Nanobody substitutions against a DUF3795 domain-containing protein

Target, a DUF3795 domain-containing protein: MKMPEKIDNMMFAPCGMNCKLCIKHISKSNPCPGCLIDSPNKTKNALKCKIKKCLETKRVKYCGRCSEFPCKLMKKQDKNYKKRYNYSTLDNAKRITYTGINRIMLEDKLNWECPSCGGIISIQERVCSDCGLNKED

Starting nanobody, numbered sequentially along the chain: QVQLVESGGGLVQPRGSLRLSCAASGFVSEIRAMSWYRQAPGKEREMVSTIGLELGRTNYSDSVKGRFTISRDNAKNTVYLHMNSLKPEDTAVYYCNARMRRSSPWGQGTQVTVSS

Computed backbone of the complex, before any changes:
């Protein structure tokens, strides 16, 4: 999947995940449309997400704008993402307040676009989805 | 901490075949993808093939598509590169790479030489 010129802001999950960078979204077969899109093609984790259910109850769009931030649910998810992918959802969620979603999406395009072919590099595998080039750190 | 050991390199005639192996040991549960790279004399190291461990997706450089196949044996934590229809241009040191969360360790390399 090629990196778009601009990542749609709807791809920024309430928990701080950028769904454009998710391996399940960039899959060739039955791609996940993103956390904020209603669709039967969502992953089991997206359908069962406790953070999304919490936000619906509190009527807050993003965890970074919640009065309880950073809460226990966010800290638990962040610990898991750091351990598994070296990627902080909590830091991204916090940046909504100070940096803004447009800047976050611009920076993610620059950091996760494959320099060889313009494909998307996933946070889970850290290789280009189109050409397989290893992400440089 | 992951250690990578390549094997299977050697001298082959043009149009011949060769199978490279890369055995991973140590904290192998942290590996996210495994790749073969190669470096010919006087050239930069280039990606040859990658297998993603999340979905099993494979990628190939244009120069090897249709001739090379990457595969994985999960039980042995080993990745293979089966090389067919070898050309003199395939002569290089072949390196195994493991993409980890915070690092990308390399093996020491195995020489593949295709006689002209």
């Amino acid at each position: 999947m090629k990196m778009p010129e601009k990542i749609d802001n709807m791809m920024f999950a309430p928990c701080g995940m950028n769904c454009k960078l998710c391996i399940k979204h960039i899959s060739k077969s039955n791609p996940c449309p993103g956390c904020l899109i209603d669709s039967p093609n969502k992953t089991k984790n997206a359908l069962k997400c406790k953070i999304k259910k919490c936000l619906e109850t509190k009527r807050v769009k993003y965890c970074g704008r919640c009065s309880e931030f950073p809460c226990k649910l966010m800290k638990k998810q962040d610990k898991n993402y750091k351990k598994r992918y070296n990627y902080s959802t909590l830091d991204n969620a916090k940046r909504i307040t100070y940096t803004g979603i447009n800047r976050i999406m611009l920076e993610d395009k620059l950091n996760w676009e494959c320099p060889s072919c313009g494909g998307i590099i996933s946070i889970q595998e850290r290789v280009c989805s189109d050409c397989g080039l290893n992400k440089e750190d | 901490q992951v250690q990578l050991v390549e094997s299977g390199g050697g001298l082959v005639q043009p149009r011949g075949s060769l199978r490279l192996s890369c055995a991973a040991s140590g904290f192998v549960s942290e590996i996210r993808a495994m790749s073969w790279y190669r470096q010919a004399p006087g050239k930069e190291r280039e990606m040859v093939s990658t297998i993603g461990l999340e979905l099993g997706r494979t990628n190939y450089s244009d120069s090897v598509k249709g001739r090379f196949t990457i595969s994985r044996d999960n039980a042995k934590n080993t990745v293979y590169l089966h090389m067919n229809s070898l050309k003199p241009e395939d002569t290089a040191v072949y390196y195994c790479n493991a993409r980890m969360r915070r690092s990308s360790p390399w093996g020491q390399g195995t020489q593949v030489t295709v006689s002209s």

All structures and outcomes here are computed predictions, and none has been tested by experiment.

The first mutant is L53A, in the binder's CDR2, where L53 hydrogen-bonds through its backbone to target E125. For this binder, L53A is predicted to hinder binding. The complex has no reliable pose. Alanine could make the same backbone bond, so the larger side chain may help shape the loop.

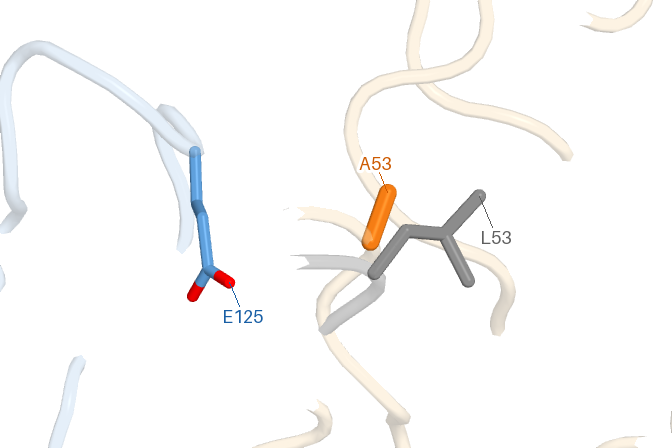
L53A beside target E125, with the old side chain gray, the new one orange and target residues blue. These views use one predicted model apiece and draw its polar contacts as dashes; the discussion ignores those that don't recur across predictions.

L53N puts a polar side chain in place of the same leucine, whose backbone meets target E125. In this mutant, predicted recognition of the target is poorer. Again no dependable pose emerges, which suggests that roughly matching leucine's size is not enough.

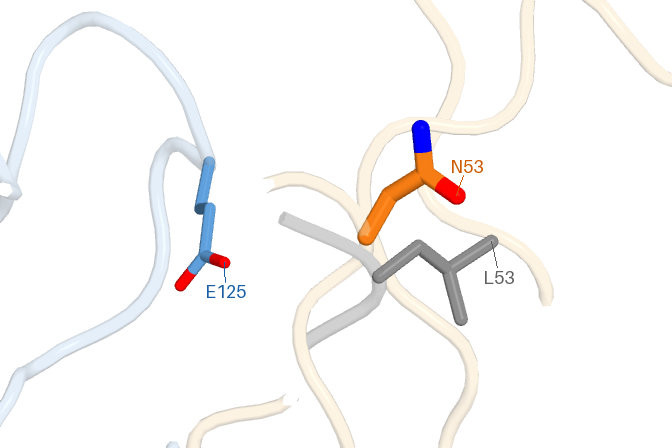
L53N beside target E125.

R57H/N59E alters CDR2, where R57 rests on target S129, and N59 bonds to the backbone of target S129 and D130 and lies against C131 and G132. The pair weakens predicted affinity, and the starting design remains the template. The binder's placement is uncertain. Glutamate may be repelled by target D130, but the two substitutions cannot be judged separately.

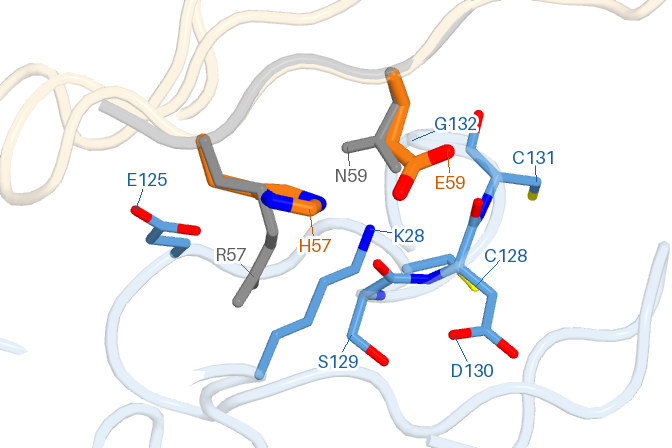
R57H/N59E laid onto the template's pose, with target K28, E125 and C128 through G132.

L53F places an aromatic ring where leucine makes its backbone bond to target E125. Predicted binding under L53F is improved, and this mutant becomes the template. F53 keeps the bond, while binder E54 gains contact with target Q124 and binder L55 adds a backbone bond to E125. The ring makes no new contact itself, so it may work by settling its neighbours against the target.

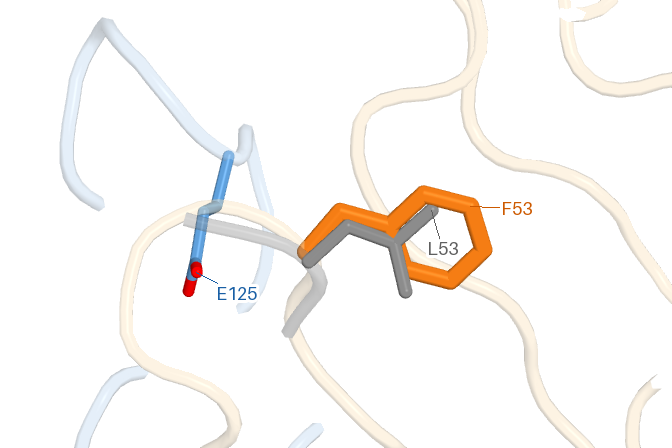
L53F beside target E125.

L55R/R101Q spans two loops. In CDR2, L55 touches target I23 and bonds through its backbone to E125. In CDR3, R101 bonds to the backbone of target K82 and K83 and lies along K83, R84 and Y85. The mutant looks like a step backward in the predictions. R55 keeps the backbone bond but trades the I23 contact for a place near target K24, a like charge. Q101 touches target Y85 and N86 without arginine's hydrogen bonds. Repulsion at position 55 is a plausible cost, though neither substitution is isolated.

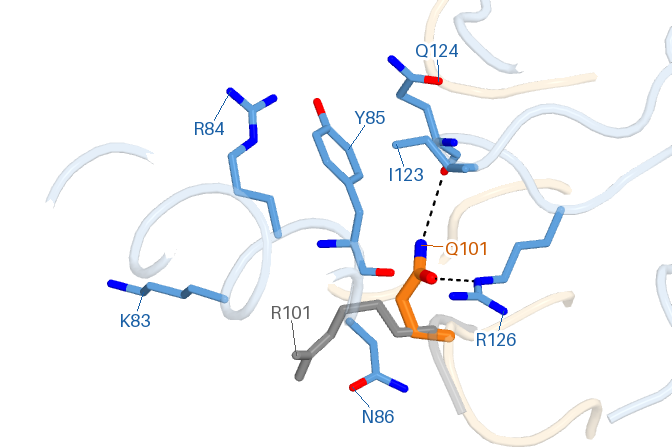
R101Q with target K83 through N86, I123, Q124 and R126.

F53W/L55F enlarges two CDR2 residues whose backbones bond to target E125, with L55 also touching I23. For this binder, the pair is predicted to hinder binding severely. No credible pose remains. This turn may have little room for extra bulk, and either ring could be responsible.

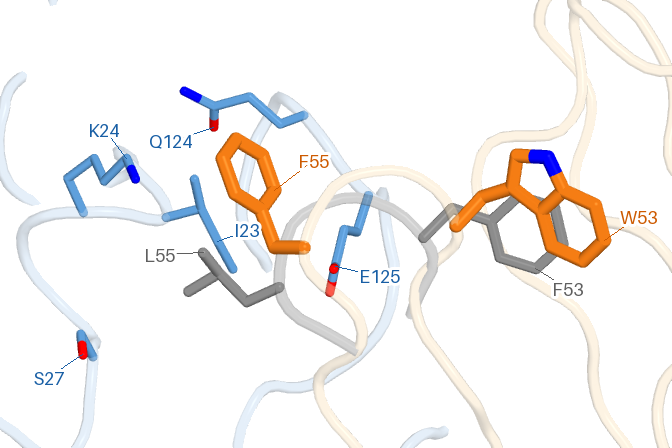
F53W/L55F with target I23, K24, S27, Q124 and E125.

N97R replaces a CDR3 asparagine that hydrogen-bonds to target N134. In this mutant, modelled recognition of the target is better, and N97R joins the template. R97 lies against N134 and forms a salt bridge with target E136, while binder L55 gains contact with target K24. The long, positive side chain probably helps here by reaching the target's acidic tail.

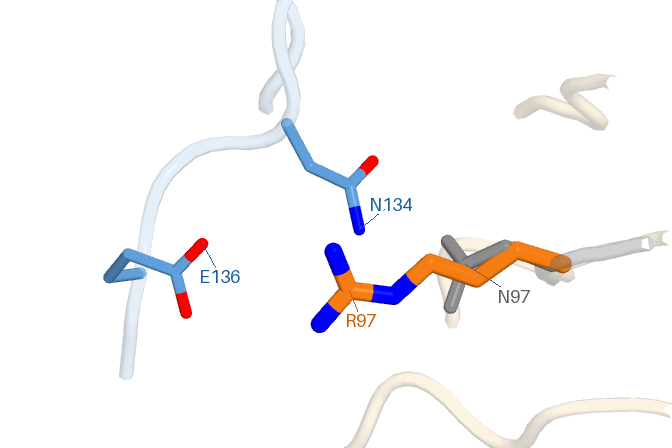
N97R with target N134 and E136.

N59L/S104Y replaces two small polar residues. N59 bonds to the backbone of target D130 and touches C131 and G132, and S104, in CDR3, bonds to target N134. The pair greatly weakens predicted affinity. The binder cannot be placed with confidence. Leucine's side chain cannot hydrogen-bond and tyrosine may be too large for serine's place, but their shares of the loss are unknown.

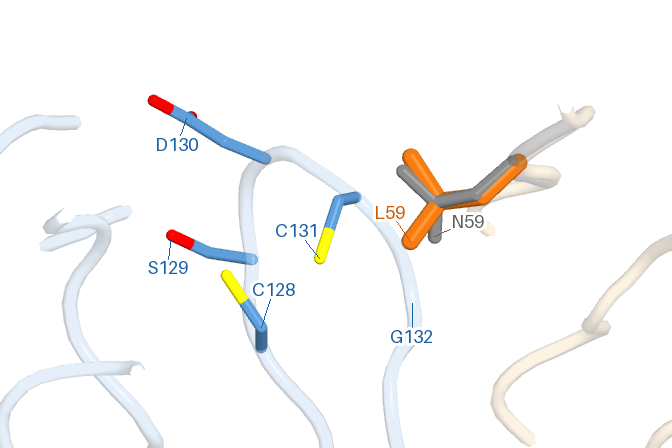
N59L laid onto the template's pose, with target C128 through G132.

N59K/M100F changes the same asparagine, set against target D130 through G132, along with a CDR3 methionine that only grazes target R126. Computed binding under N59K/M100F is improved, and both substitutions enter the template. K59 bonds to the backbone of target S129 and runs along D130, C131 and G132, while F100 still only brushes R126. In the binder, S35 gains a bond to target N134, and Y37 and M47 gain contact with target L133. Binder L55 leaves target K24, and binder R57 loses its bonds to the backbone of target I26 and S129. Lysine's long stem and charged tip seem suited to this loop, although F100 may also contribute.

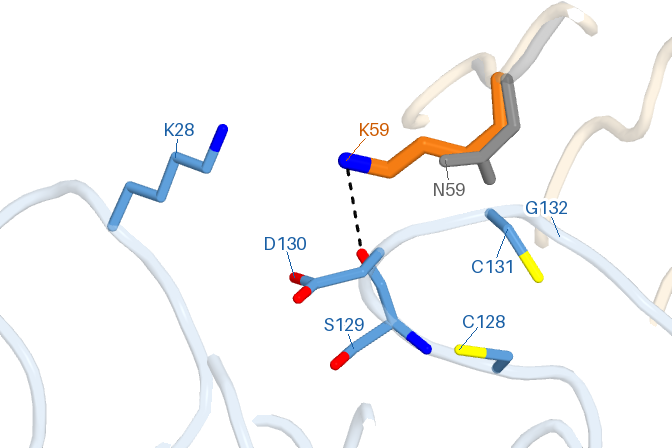
N59K with target K28 and C128 through G132.

R57K exchanges one positive residue for another at a CDR2 position that now only skims target S27 and K28. The mutant looks like an improvement in the predictions and becomes the template. K57 has only a glancing contact with S27, so the contacts do not explain the gain.

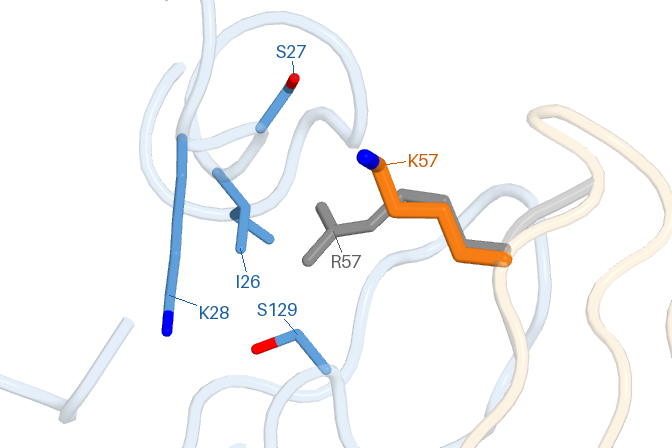
R57K with target I26, S27, K28 and S129.

L55Y replaces the leucine that sits against target I23 and K24 and bonds through its backbone to E125. For this binder, L55Y is expected to hinder binding severely. The complex has no trustworthy pose. As with the mutant containing L55F, a rigid ring may fit poorly against the target helix.

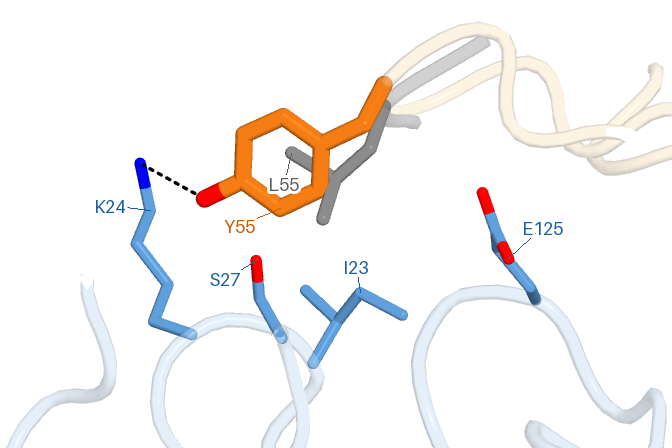
L55Y with target I23, K24, S27 and E125.

V28T/R101S changes V28 in CDR1, which has no lasting target contact, and R101, which bonds to the backbone of target K83, touches Y85 and N86, and bonds through its own backbone to R126. In this mutant, predicted recognition is better, and both substitutions are carried forward. S101 loses the K83 bond but keeps the rest. Binder L55 gains contact with target S27, and binder R99 loses contact with target V127. Arginine appears dispensable at 101, but the gain cannot be assigned to either substitution.

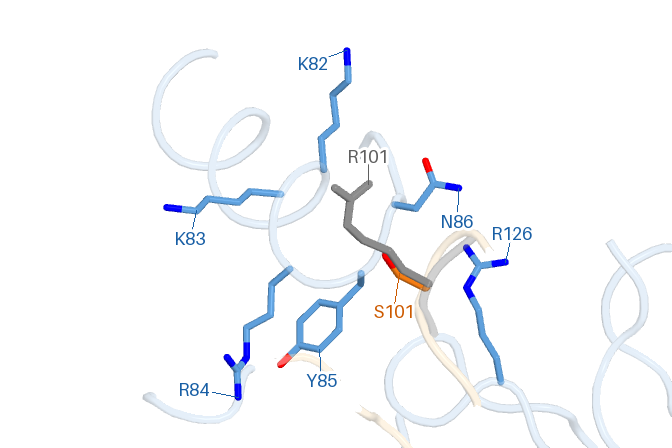
R101S with target K82 through N86 and R126.

F53R puts a positive charge on the residue whose backbone bonds to target E125. The substitution weakens predicted affinity. R53 keeps that bond but forms no salt bridge with the glutamate. The contacts leave the loss unexplained, though a flexible, charged chain may support the loop less well than the ring.

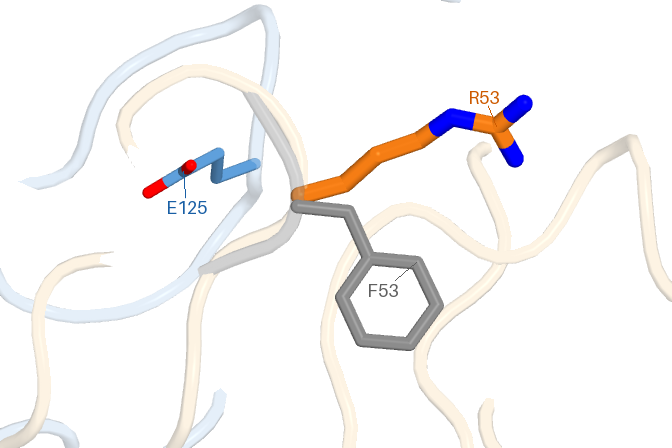
F53R beside target E125.

K59N restores the original asparagine where lysine bonds to the backbone of target S129 and lies along D130 through G132. Predicted binding under K59N is greatly impaired. No reliable pose is found. This single substitution shows that the template depends on K59, even though earlier designs docked with asparagine. The intervening substitutions, perhaps including nearby R57K, may have left more of the load on this position.

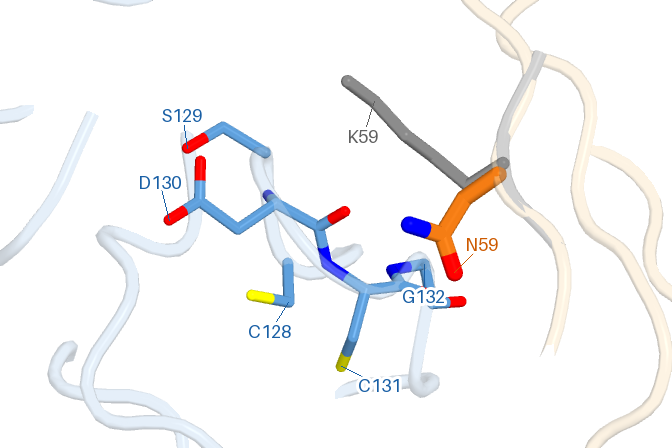
K59N laid onto the template's pose, with target C128 through G132.

R97N is another reversion, removing the arginine that touches target N134 and pairs with E136. The mutant looks like a wash in the predictions, and the template keeps R97. N97 recovers its hydrogen bond to N134. The salt bridge that accompanied the earlier gain seems to matter less now, possibly because the rest of the interface has changed.

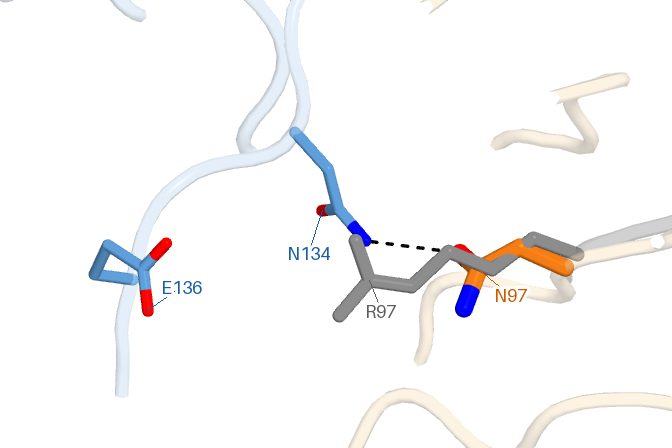
R97N with target N134 and E136.

F53M swaps the ring for a flexible hydrophobic chain at the backbone contact with target E125. For this binder, F53M is predicted to hinder binding. That bond survives, but binder R32 shifts its hydrogen bond from the backbone of target Q124 to that of R84, and binder L55 loses target S27. These shifts fit the idea that phenylalanine positions the surrounding residues.

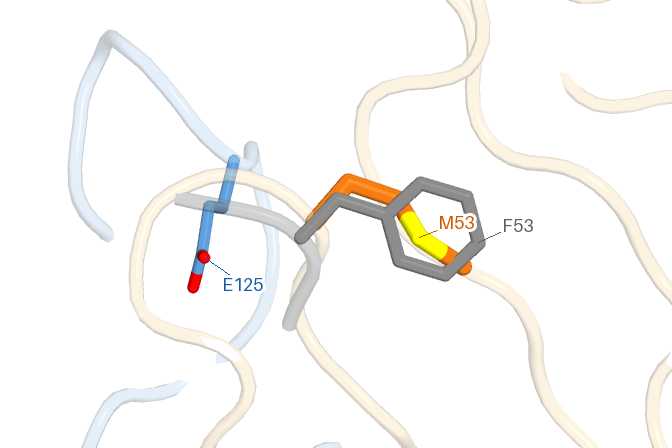
F53M beside target E125.

R32A trims a CDR1 arginine that touches target Y85 and E125, bonds to the backbone of Q124, and sits near the like charge of target R84. In this mutant, modelled recognition is intact, at about the same level, and the template keeps R32. A32 touches only E125. Relief from repulsion may offset the lost contacts.

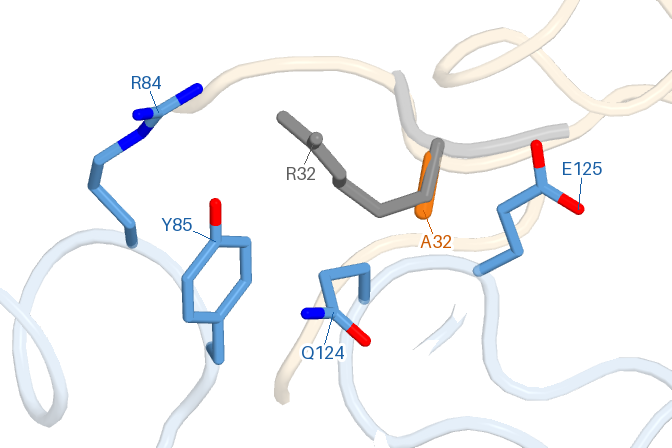
R32A with target R84, Y85, Q124 and E125.

R99N shortens a CDR3 arginine that forms a salt bridge with target D137, bonds to the backbone of K135, and lies against N134 and the like-charged R126. The substitution weakens computed affinity, so R99 stays. N99 bonds to target N134 and the backbone of E125 and R126, and binder Y37 gains contacts with N134. However, binder S101 and S104 lose their bonds to target R126 and N134, respectively. The new bonds apparently do not repay those losses and the missing salt bridge.

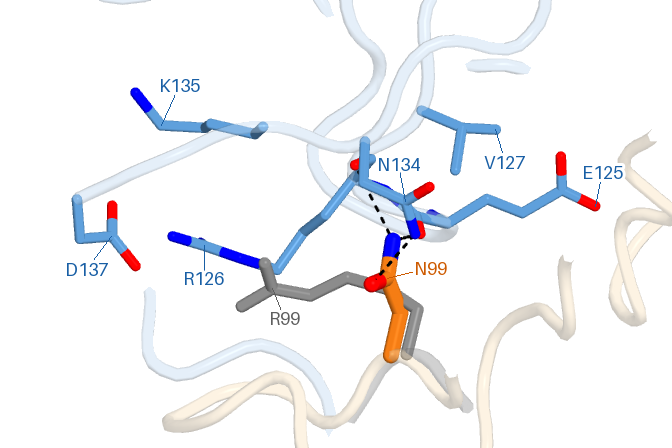
R99N with target E125, R126, V127, N134, K135 and D137.

The best design overall carries V28T/L53F/R57K/N59K/N97R/M100F/R101S. It is predicted to bind far better than the starting nanobody, with a confidently modelled interface.

Its sequence is: QVQLVESGGGLVQPRGSLRLSCAASGFTSEIRAMSWYRQAPGKEREMVSTIGFELGKTKYSDSVKGRFTISRDNAKNTVYLHMNSLKPEDTAVYYCRARFSRSSPWGQGTQVTVSS

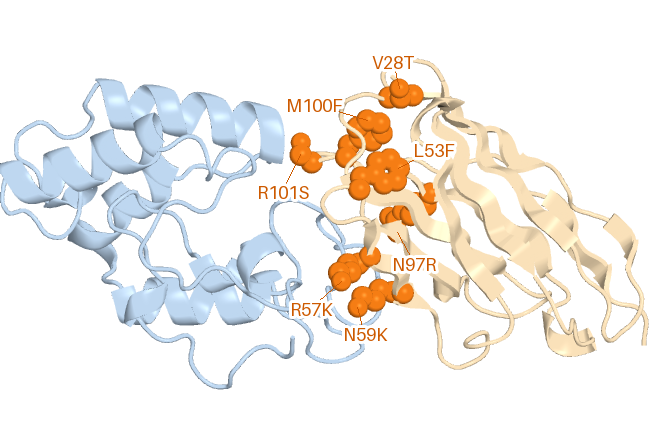
The whole final complex, with the target pale blue, the binder pale orange and side chains that differ from the start as orange spheres.

The predictions favor a binder that follows the target's C-terminal loop from Q124 to D137. Binder positions 53 to 55 hold target E125 through their backbones, and do best with phenylalanine at 53 and with leucine at 55, against target I23. Lysine at 59 covers target S129 through G132, and arginine at 99 reaches target D137. Binder A33, Y37, M47 and T50 supply packing around target V127, G132 and L133, though none is varied here. Lysine is preferred to arginine at 57 for no evident reason, and serine suffices at 101. In the best design, position 32 tolerates alanine and position 97 asparagine.

The predictions argue against alanine, asparagine, arginine or methionine at 53, tyrosine at 55, and asparagine at 59 or 99. Tryptophan at 53, phenylalanine or arginine at 55, histidine at 57, glutamate or leucine at 59, glutamine at 101 and tyrosine at 104 also deserve caution, although each appears only in a double mutant.